Interviewer: The target is a bacterial polyhydroxyalkanoic acid synthase, possibly just one domain of it: MNKPLTVTIPHQLGREEAKRRLVTGIGQARGYLETVASRIEEQWTGDRLDFHLVALAQAVSGRIDVLDDRVEMEVQLPWALGLLANKIKDRVQRQGTLMLEKKS

The starting design is this nanobody: ELQLVESGGGLVQAGGSLTVSCAASGFTDGYLIAGWSRQAPGKERELVAYIFSGGSIVYEDTVKGRFTISRDNAKNTLYLQMNSLKPEDTAMYYCARLVDDGELRLYWGQGTQVTVSG

Backbone model:
């Protein structure tokens, strides 16, 4: 039984702008995501995104919570993908930080 | 660019054995994961056995103890030895390789058919 992968990405955008950027960024990243995953489904409920996908024929689920000063992400990786957890975390952290960077 | 070609599929009776092979060509031998998935008619493709670059191996529960994945790095070839075959193992067997060269890329072969009768 694997504990979930967690990522926290701080921001100074406020909840509404951070959510807008996430929505846009996920849409822009979808083509790349489809090269490594399939059956990508997402659903927003307020400021929480729940998602499901299939990678290497394994079901992956998770959620993203948008808060006033940070984004929190939790991913339940199947046992088969757990050995990639650190690489996945680093990539998500880097891309999320760039997406939520405050620019003029 | 990276090409994966499976071979060794065929018809075998229940209880029998079969080895399938996957030759890789046209690209670097680096990978994060290499392994096998299968797809039975009308079903989703499912993981069978994968080797991680560090040497760890993962098997789907229903094949543990019956299937053995191995590799010959000198030949850039991946093998799946299947013993005690059952009719429910009937599927198209695909090899796959996940490569990270700054972006993750997943490559699939075209598959080799394994049919278990009886």
């Amino acid at each position: 039984m694997n504990k979930p992968l967690t990522v926290t990405i701080p921001h100074q955008l406020g909840r509404e702008e951070a959510k807008r950027r996430l929505v846009t960024g996920i849409g822009q990243a979808r083509g790349y995501l489809e090269t490594v995953a399939s059956r990508i489904e997402e659903q927003w409920t307020g400021d929480r995104l729940d998602f499901h996908l299939v990678a290497l024929a394994q079901a992956v689920s998770g959620r993203i919570d948008v808060l006033d000063d940070r984004v929190e992400m939790e991913v339940q990786l199947p046992w088969a993908l757990g050995l990639l957890a650190n690489k996945i975390k680093d990539r998500v952290q880097r891309q999320g930080t760039l997406m939520l960077e405050k620019k003029s | 660019e990276l090409q994966l070609v499976e071979s060794g599929g065929g018809l075998v009776q229940a209880g029998g054995s079969l080895t399938v092979s996957c030759a890789a060509s046209g690209f670097t031998d680096g990978y994060l994961i290499a392994g096998w998935s299968r797809q039975a008619p009308g079903k989703e493709r499912e993981l069978v056995a994968y080797i991680f670059s560090g040497g760890s191996i993962v098997y789907e529960d229903t094949v543990k103890g019956r299937f053995t994945i191995s590799r010959d790095n000198a030949k850039n070839t991946l093998y799946l030895q299947m013993n005690s075959l059952k009719p429910e193992d009937t599927a198209m067997y695909y090899c796959a390789r996940l490569v990270d060269d700054g972006e993750l890329r997943l490559y699939w072969g075209q598959g080799t058919q394994v049919t278990v009768s009886g």

How does it sit?

Designer: The structures and binding effects here, however believable, are computed and not measured. Numbering runs sequentially along each chain, not by an antibody scheme.

The binder's Leu32, Ile33, Phe52 and Val58 cover a mostly hydrophobic helical stretch from target Trp79 to Lys87. In CDR3, Asp100 forms salt bridges with target Lys87 and Arg91, while Leu106 rests on target Leu56. Framework Glu44 pairs with target Arg39.

Interviewer: What does Ile51Leu do in CDR2?

Designer: Ile51 has no lasting contact with the target. The mutation is predicted to strengthen binding, so this mutant becomes the baseline, the design we build on. Leu51 makes no lasting contact either, but its neighbour Tyr50 gains a hydrogen bond to the backbone of target Leu56, suggesting an indirect effect.

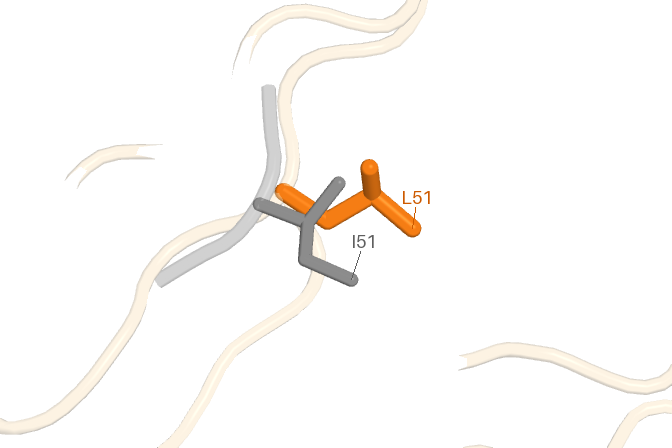
Ile51Leu, with the old side chain gray and the new one orange; target residues, blue in close-ups, are too distant to appear here. In every panel, a dashed line is a polar contact in that particular model; a bond that most other predictions lack is treated as absent in the text.

Interviewer: And Glu103Ile with Leu104Trp, in CDR3?

Designer: Glu103 lies against target Tyr32; Leu104 makes a backbone hydrogen bond to that tyrosine and touches target Arg91. Together the mutations are predicted to strengthen binding, and both are kept. Trp104 retains those contacts and adds target Lys87 and Ile88, while Ile103 only grazes the surface. The broad ring plausibly buries more of the helix, though neither mutation is isolated here.

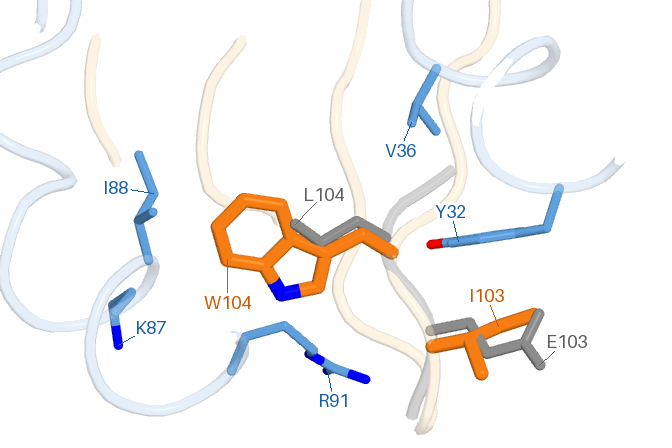
Leu104Trp and Glu103Ile with target Tyr32, Val36, Lys87, Ile88 and Arg91.

Interviewer: What about Leu98Trp in the same loop?

Designer: Leu98 just brushes target Leu56 and Leu84. This mutation is predicted to weaken binding sharply. No reliable bound arrangement emerges, so I can only suspect that the ring is hard to accommodate among its present neighbours.

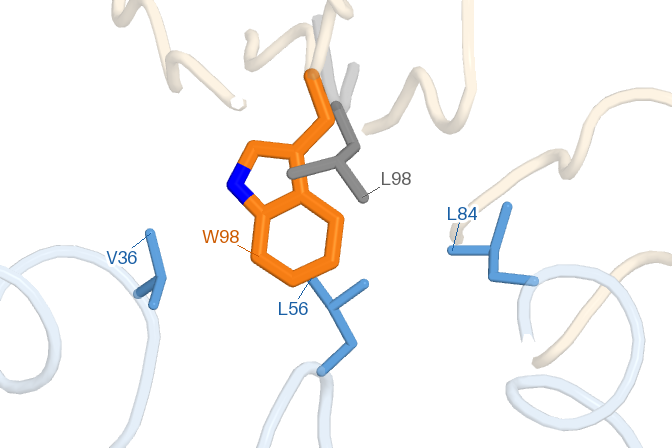
Leu98Trp with target Val36, Leu56 and Leu84.

Interviewer: How does Phe52Val fare?

Designer: Phe52, in CDR2, sits on target Leu83 and Leu84. Valine is predicted to weaken binding, so the baseline stands. It still meets both leucines, but binder Asp100 loses its salt bridge to target Arg91, perhaps through a shift in seating.

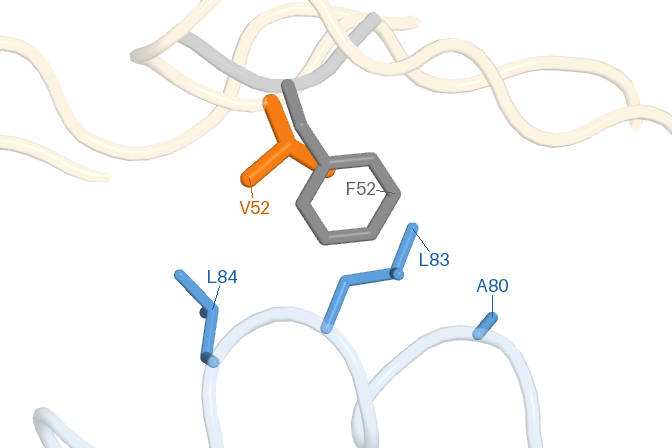
Phe52Val with target Ala80, Leu83 and Leu84.

Interviewer: And Gly102Phe?

Designer: This CDR3 glycine makes a backbone hydrogen bond to target Arg91. Replacing it is predicted to weaken binding greatly. That bond survives and Ile33 reaches target Leu56, but Tyr50 loses its hydrogen bond and Val58 leaves target Ala80. Glycine may permit a loop shape that phenylalanine resists.

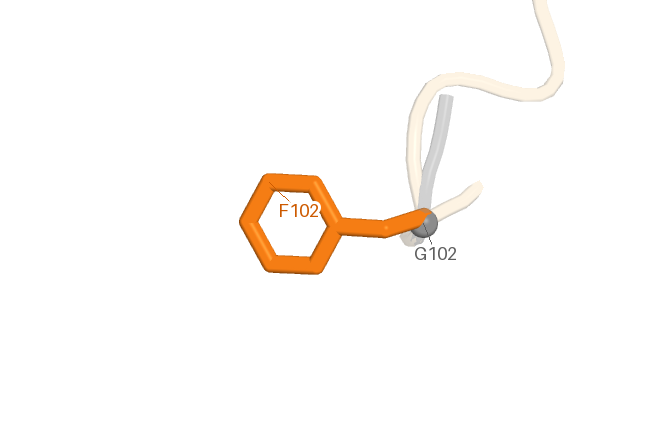
Gly102Phe, with no target residue near enough to draw.

Interviewer: Suppose Ser56Trp comes with Leu106Tyr?

Designer: The binder's Ser56, in CDR2, skims target Leu83, and Leu106 nestles against target Val36 and Leu56. The pair is predicted to weaken binding severely, leaving no trustworthy placement. Either larger ring might crowd the interface.

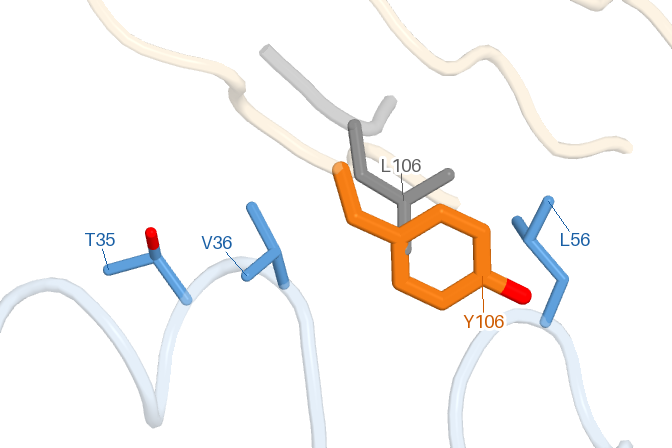
Leu106Tyr with target Thr35, Val36 and Leu56.

Interviewer: What of Leu32Ile, Tyr50Asp, Leu98Lys and Leu106Asn?

Designer: Leu32, in CDR1, touches target Lys87. The others gather around target Leu56, with Tyr50 bonding to its backbone. This set is predicted to weaken binding drastically. The complex is too uncertain to read, but surrounding a hydrophobic residue with charged and polar groups is probably costly, since they must shed water.

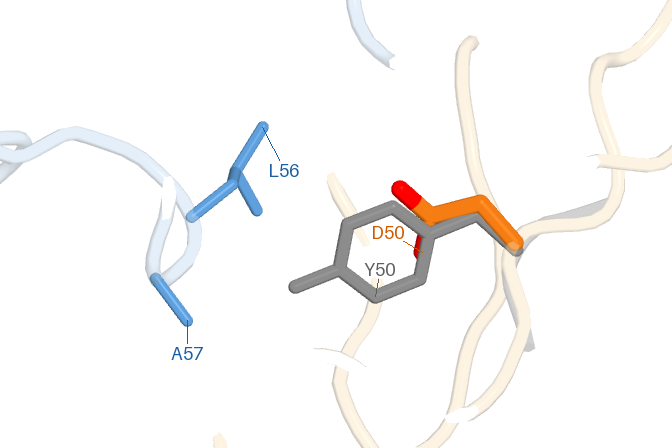
Tyr50Asp, overlaid on the baseline's pose, with target Leu56 and Ala57.

Interviewer: And Tyr50Arg, Phe52Leu, Ile103Val and Leu106Tyr?

Designer: Tyr50 and Leu106 both meet target Leu56, Phe52 covers target Leu83 and Leu84, and Ile103 is peripheral. The combination is predicted to weaken binding substantially, with no dependable structure. Disturbed packing around target Leu56 is one possible cause.

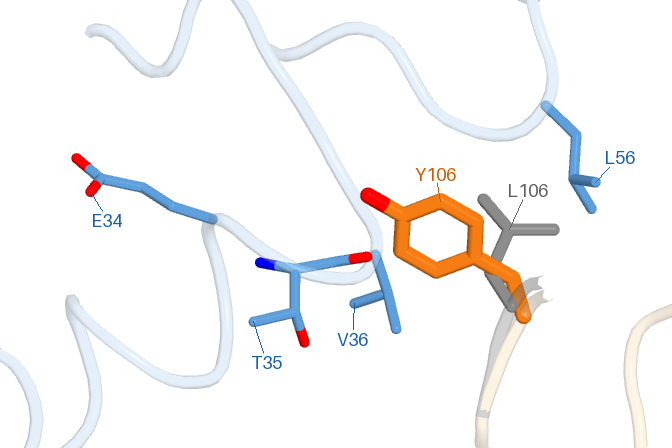
Leu106Tyr, overlaid on the baseline's pose, with target Glu34, Thr35, Val36 and Leu56.

Interviewer: What happens with Ser56Asp?

Designer: Ser56 has only a glancing contact with target Leu83. Aspartate is predicted to weaken binding. It presses more closely on that leucine, but a charge against a nonpolar side chain likely costs more than the contact returns.

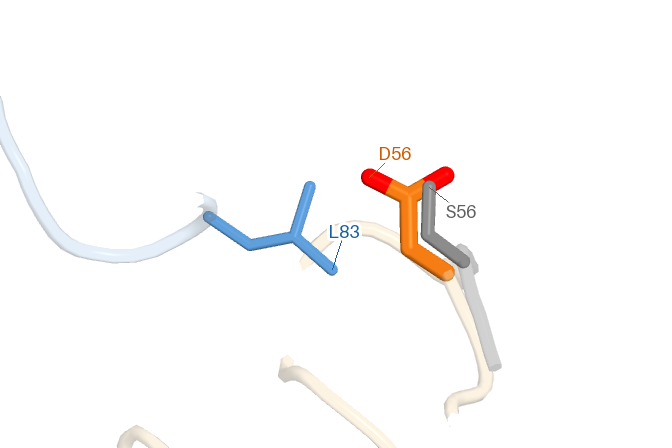
Ser56Asp with target Leu83.

Interviewer: And Tyr31Leu in CDR1?

Designer: Tyr31 makes no persistent target contact. The mutation is predicted to weaken binding markedly. Leucine makes none either, yet Tyr50 loses its hydrogen bond and Val58 parts from target Trp79. The tyrosine may support the binder's loops.

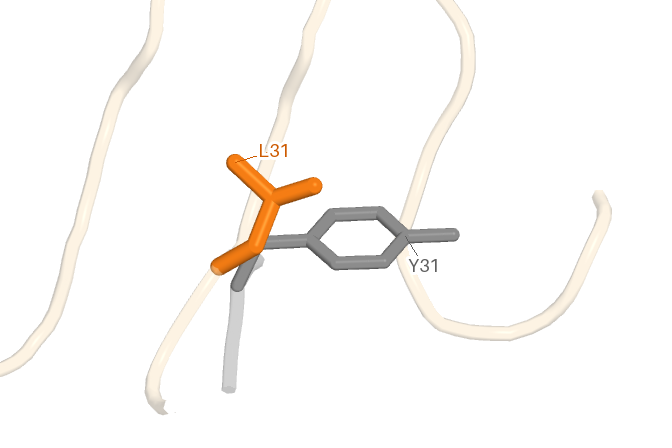
Tyr31Leu, with no target residue within drawing range.

Interviewer: How about Phe52Thr, Leu98Ser, Ile103Leu and Leu106Phe?

Designer: Phe52 lies on target Leu83 and Leu84, and Leu106 on target Val36 and Leu56; the others touch lightly. These mutations are predicted to weaken binding heavily. No convincing complex forms in the model, possibly because hydrophobic surface is removed while position 106 grows bulkier.

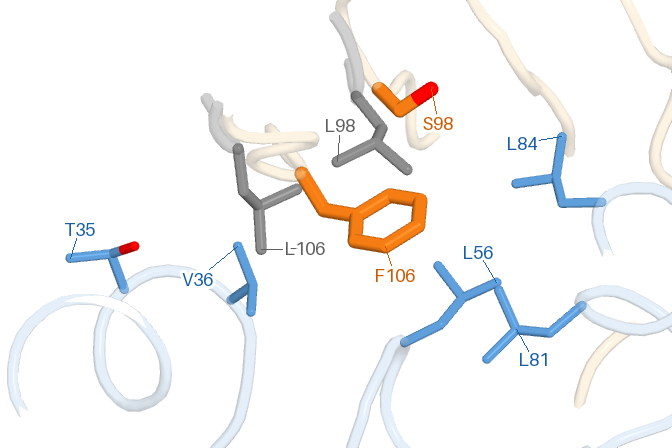
Leu106Phe and Leu98Ser with target Thr35, Val36, Leu56, Leu81 and Leu84.

Interviewer: What does Trp104Ser do?

Designer: Trp104 spreads over target Lys87, Ile88 and Arg91. Serine is predicted to weaken binding dramatically, and the binder's placement becomes uncertain. Serine could still offer a backbone hydrogen bond, so the large side chain appears to be what matters.

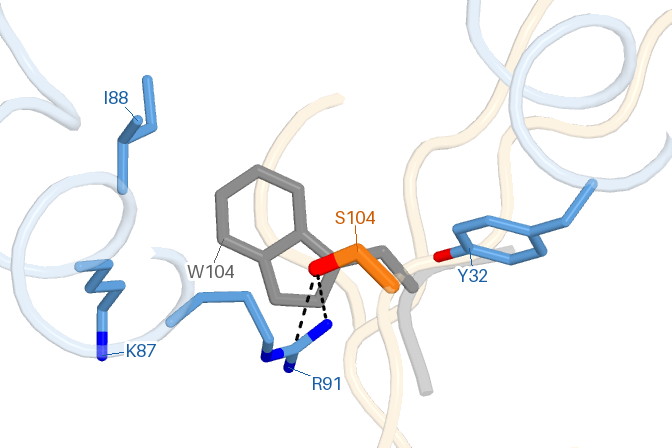
Trp104Ser with target Tyr32, Lys87, Ile88 and Arg91.

Interviewer: And Ile33Met with Leu98Met?

Designer: Ile33, in CDR1, contacts target Leu84, which Leu98 brushes along with target Leu56. The methionines are predicted to weaken binding. Met33 adds target Leu56 and Met98 meets target Val36. Trp104's backbone hydrogen bond moves from target Tyr32 to Thr35, which Leu106 also engages. Tyr50 loses its hydrogen bond, which, with methionine's flexibility, may outweigh the gains.

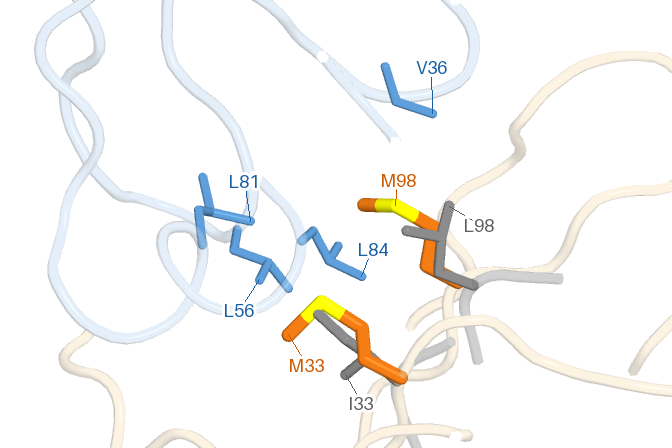
Ile33Met and Leu98Met with target Val36, Leu56, Leu81 and Leu84.

Interviewer: What about Tyr50Val, Phe52Tyr, Asp100Ser and Ile103Gln?

Designer: Tyr50 bonds to target Leu56, Phe52 covers target Leu83 and Leu84, Asp100 pairs with target Arg91, and Ile103 grazes target Tyr32 and Arg91. This mutant is predicted to leave binding about the same, and is not adopted.

Val50 scarcely reaches the target, and both the salt bridge and Gly102's hydrogen bond to target Arg91 disappear. However, Tyr52 hydrogen-bonds to the backbone of target Ala80, Gln103 leans on target Tyr32, and Ile33 and Leu47 add packing. Gains and losses seem to cancel.

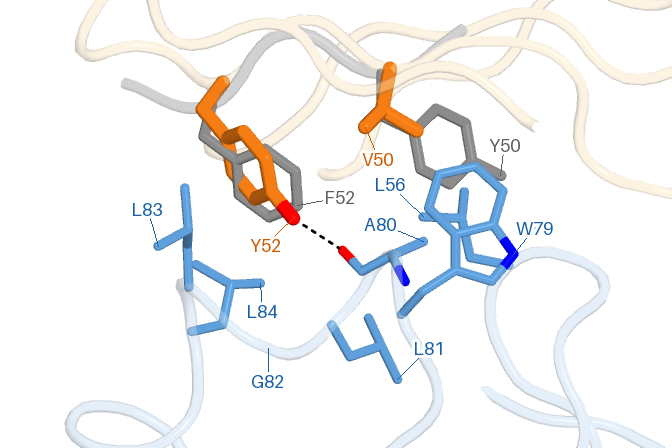
Phe52Tyr and Tyr50Val with target Leu56 and Trp79 through Leu84.

Interviewer: And Phe52Ala, Tyr59Arg, Leu98Trp and Asp101Gly?

Designer: Phe52 rests on target Leu83 and Leu84, and Leu98 skims target Leu56 and Leu84. Tyr59 in CDR2 and Asp101 in CDR3 have no stable contacts. The set is predicted to strengthen binding and becomes the baseline.

Trp98 now settles among target Val36, Ala55, Leu56, Leu81 and Leu84. Ala52 keeps target Leu83, Arg59 grazes target Trp79, and Gly101 stays clear. Binder Leu32 and Ile33 gain packing and Arg45 makes a backbone hydrogen bond to target Gln58, although Glu44's salt bridge and Tyr50's hydrogen bond go.

Since Leu98Trp alone fares badly, context matters. Perhaps alanine makes room or glycine lets the loop adjust, but no single mutation can take the credit.

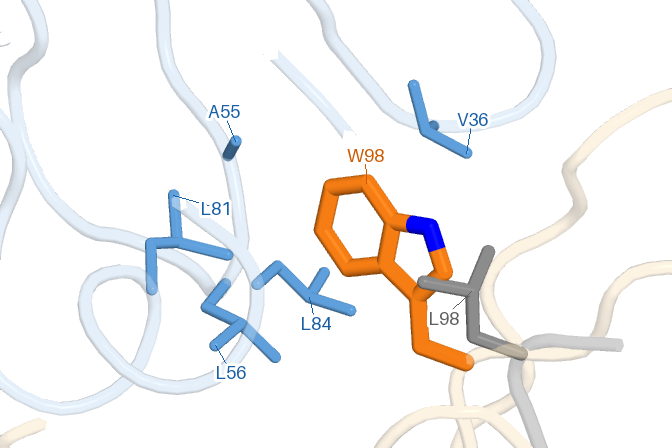
Leu98Trp with target Val36, Ala55, Leu56, Leu81 and Leu84.

Interviewer: How do Arg59Asn and Arg105Leu fare?

Designer: Arg59 lightly touches target Trp79, and Arg105, in CDR3, lies against target Thr35. Replacing both is predicted to weaken binding considerably. The new residues keep the same contacts, which leaves the result unexplained.

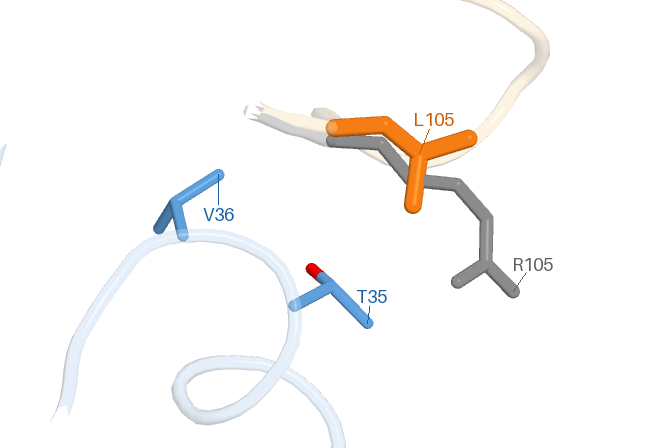
Arg105Leu with target Thr35 and Val36.

Interviewer: What of Ala52Gly, Arg59Pro, Ile103Val and Trp104Pro?

Designer: Ala52 meets target Leu83, Arg59 skims target Trp79, and Ile103 now rests on target Tyr32 and Thr35. Trp104 covers its helical patch and hydrogen-bonds to target Thr35. These changes are predicted to weaken binding severely, with no credible arrangement. Losing the ring is a likely contributor, and prolines may distort the backbone.

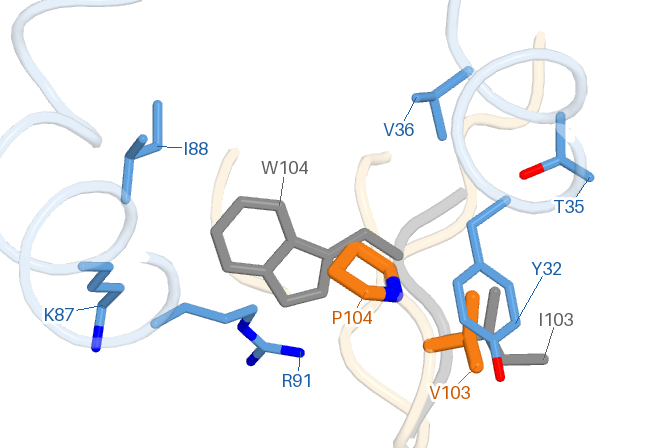
Trp104Pro and Ile103Val with target Tyr32, Thr35, Val36, Lys87, Ile88 and Arg91.

Interviewer: And Arg59Pro with Arg105Phe?

Designer: These arginines border target Trp79 and Thr35, respectively. The pair is predicted to weaken binding greatly, and the new contacts cannot be trusted. Both mutants replacing this arginine pair fare badly, so at least one arginine may matter beyond its contacts.

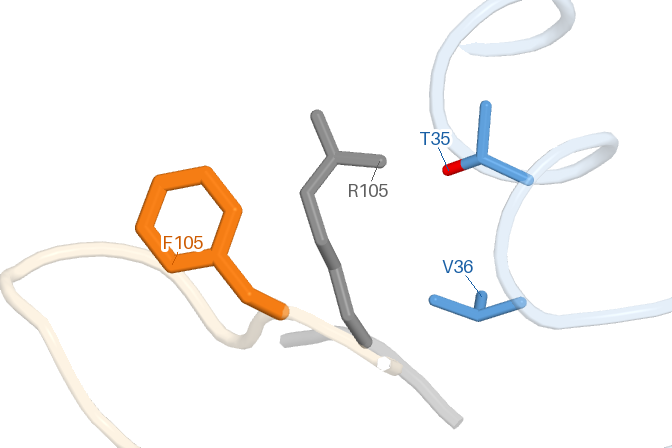
Arg105Phe with target Thr35 and Val36.

Interviewer: What about Tyr50Phe, Trp98Leu, Asp100Tyr and Arg105Lys?

Designer: Tyr50 sits on target Leu56 and Ala80, Trp98 occupies the hydrophobic patch, Asp100 pairs with target Arg91, and Arg105 meets target Thr35. The mutations are predicted to weaken binding sharply. Phe50 preserves its packing, but Leu98 retains only target Val36, and Tyr100 and Lys105 make faint contact. The emptier patch and missing salt bridge are plausible causes.

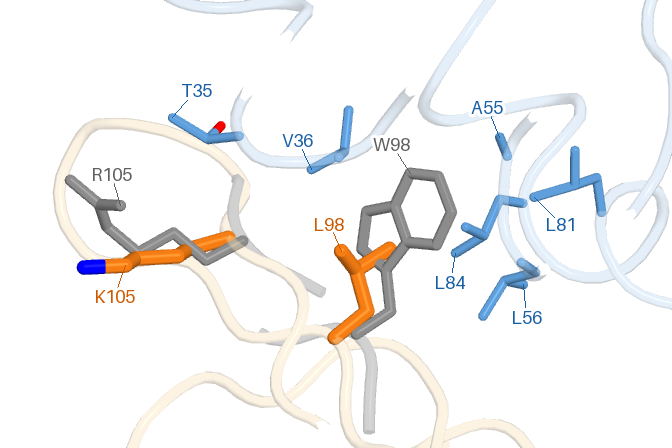
Trp98Leu and Arg105Lys with target Thr35, Val36, Ala55, Leu56, Leu81 and Leu84.

Interviewer: Which design comes out best overall?

Designer: The one carrying Ile51Leu, Phe52Ala, Tyr59Arg, Leu98Trp, Asp101Gly, Glu103Ile and Leu104Trp. Together these are predicted to strengthen binding greatly over the start, with a confidently modelled interface.

Its sequence is: ELQLVESGGGLVQAGGSLTVSCAASGFTDGYLIAGWSRQAPGKERELVAYLASGGSIVREDTVKGRFTISRDNAKNTLYLQMNSLKPEDTAMYYCARWVDGGIWRLYWGQGTQVTVSG

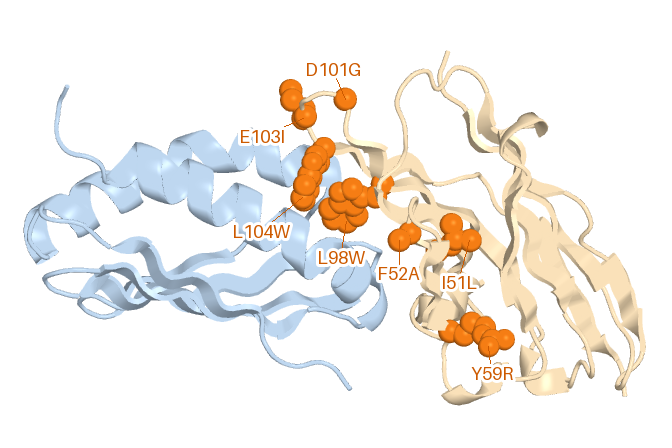
The final complex, with the target pale blue, the binder pale orange and side chains that differ from the start as orange spheres.

Interviewer: So what does this target want from a binder?

Designer: The predictions favor broad hydrophobic coverage, led by CDR3. Tryptophan at 104 covers target Lys87, Ile88 and Arg91. Tryptophan at 98 fits among target Val36, Leu56, Leu81 and Leu84, but is favored only in the company of Ala52, Arg59 and Gly101. Binder Leu47, Tyr50 and Leu106 surround target Leu56, while binder Leu32 and Ile33 cover target Leu84.

Around that core, they favor leucine at 51, tyrosine at 31, glycine at 102 and keeping the arginine pair at 59 and 105. Backbone hydrogen bonds hold target Thr35, and Asp100 complements target Arg91, though that salt bridge appears replaceable.

They argue against shrinking Trp104, placing charge against the target's leucines, and combinations that introduce prolines or replace Leu106. Extra contacts alone do not ensure stronger predicted binding, so judge each side chain together with its neighbours.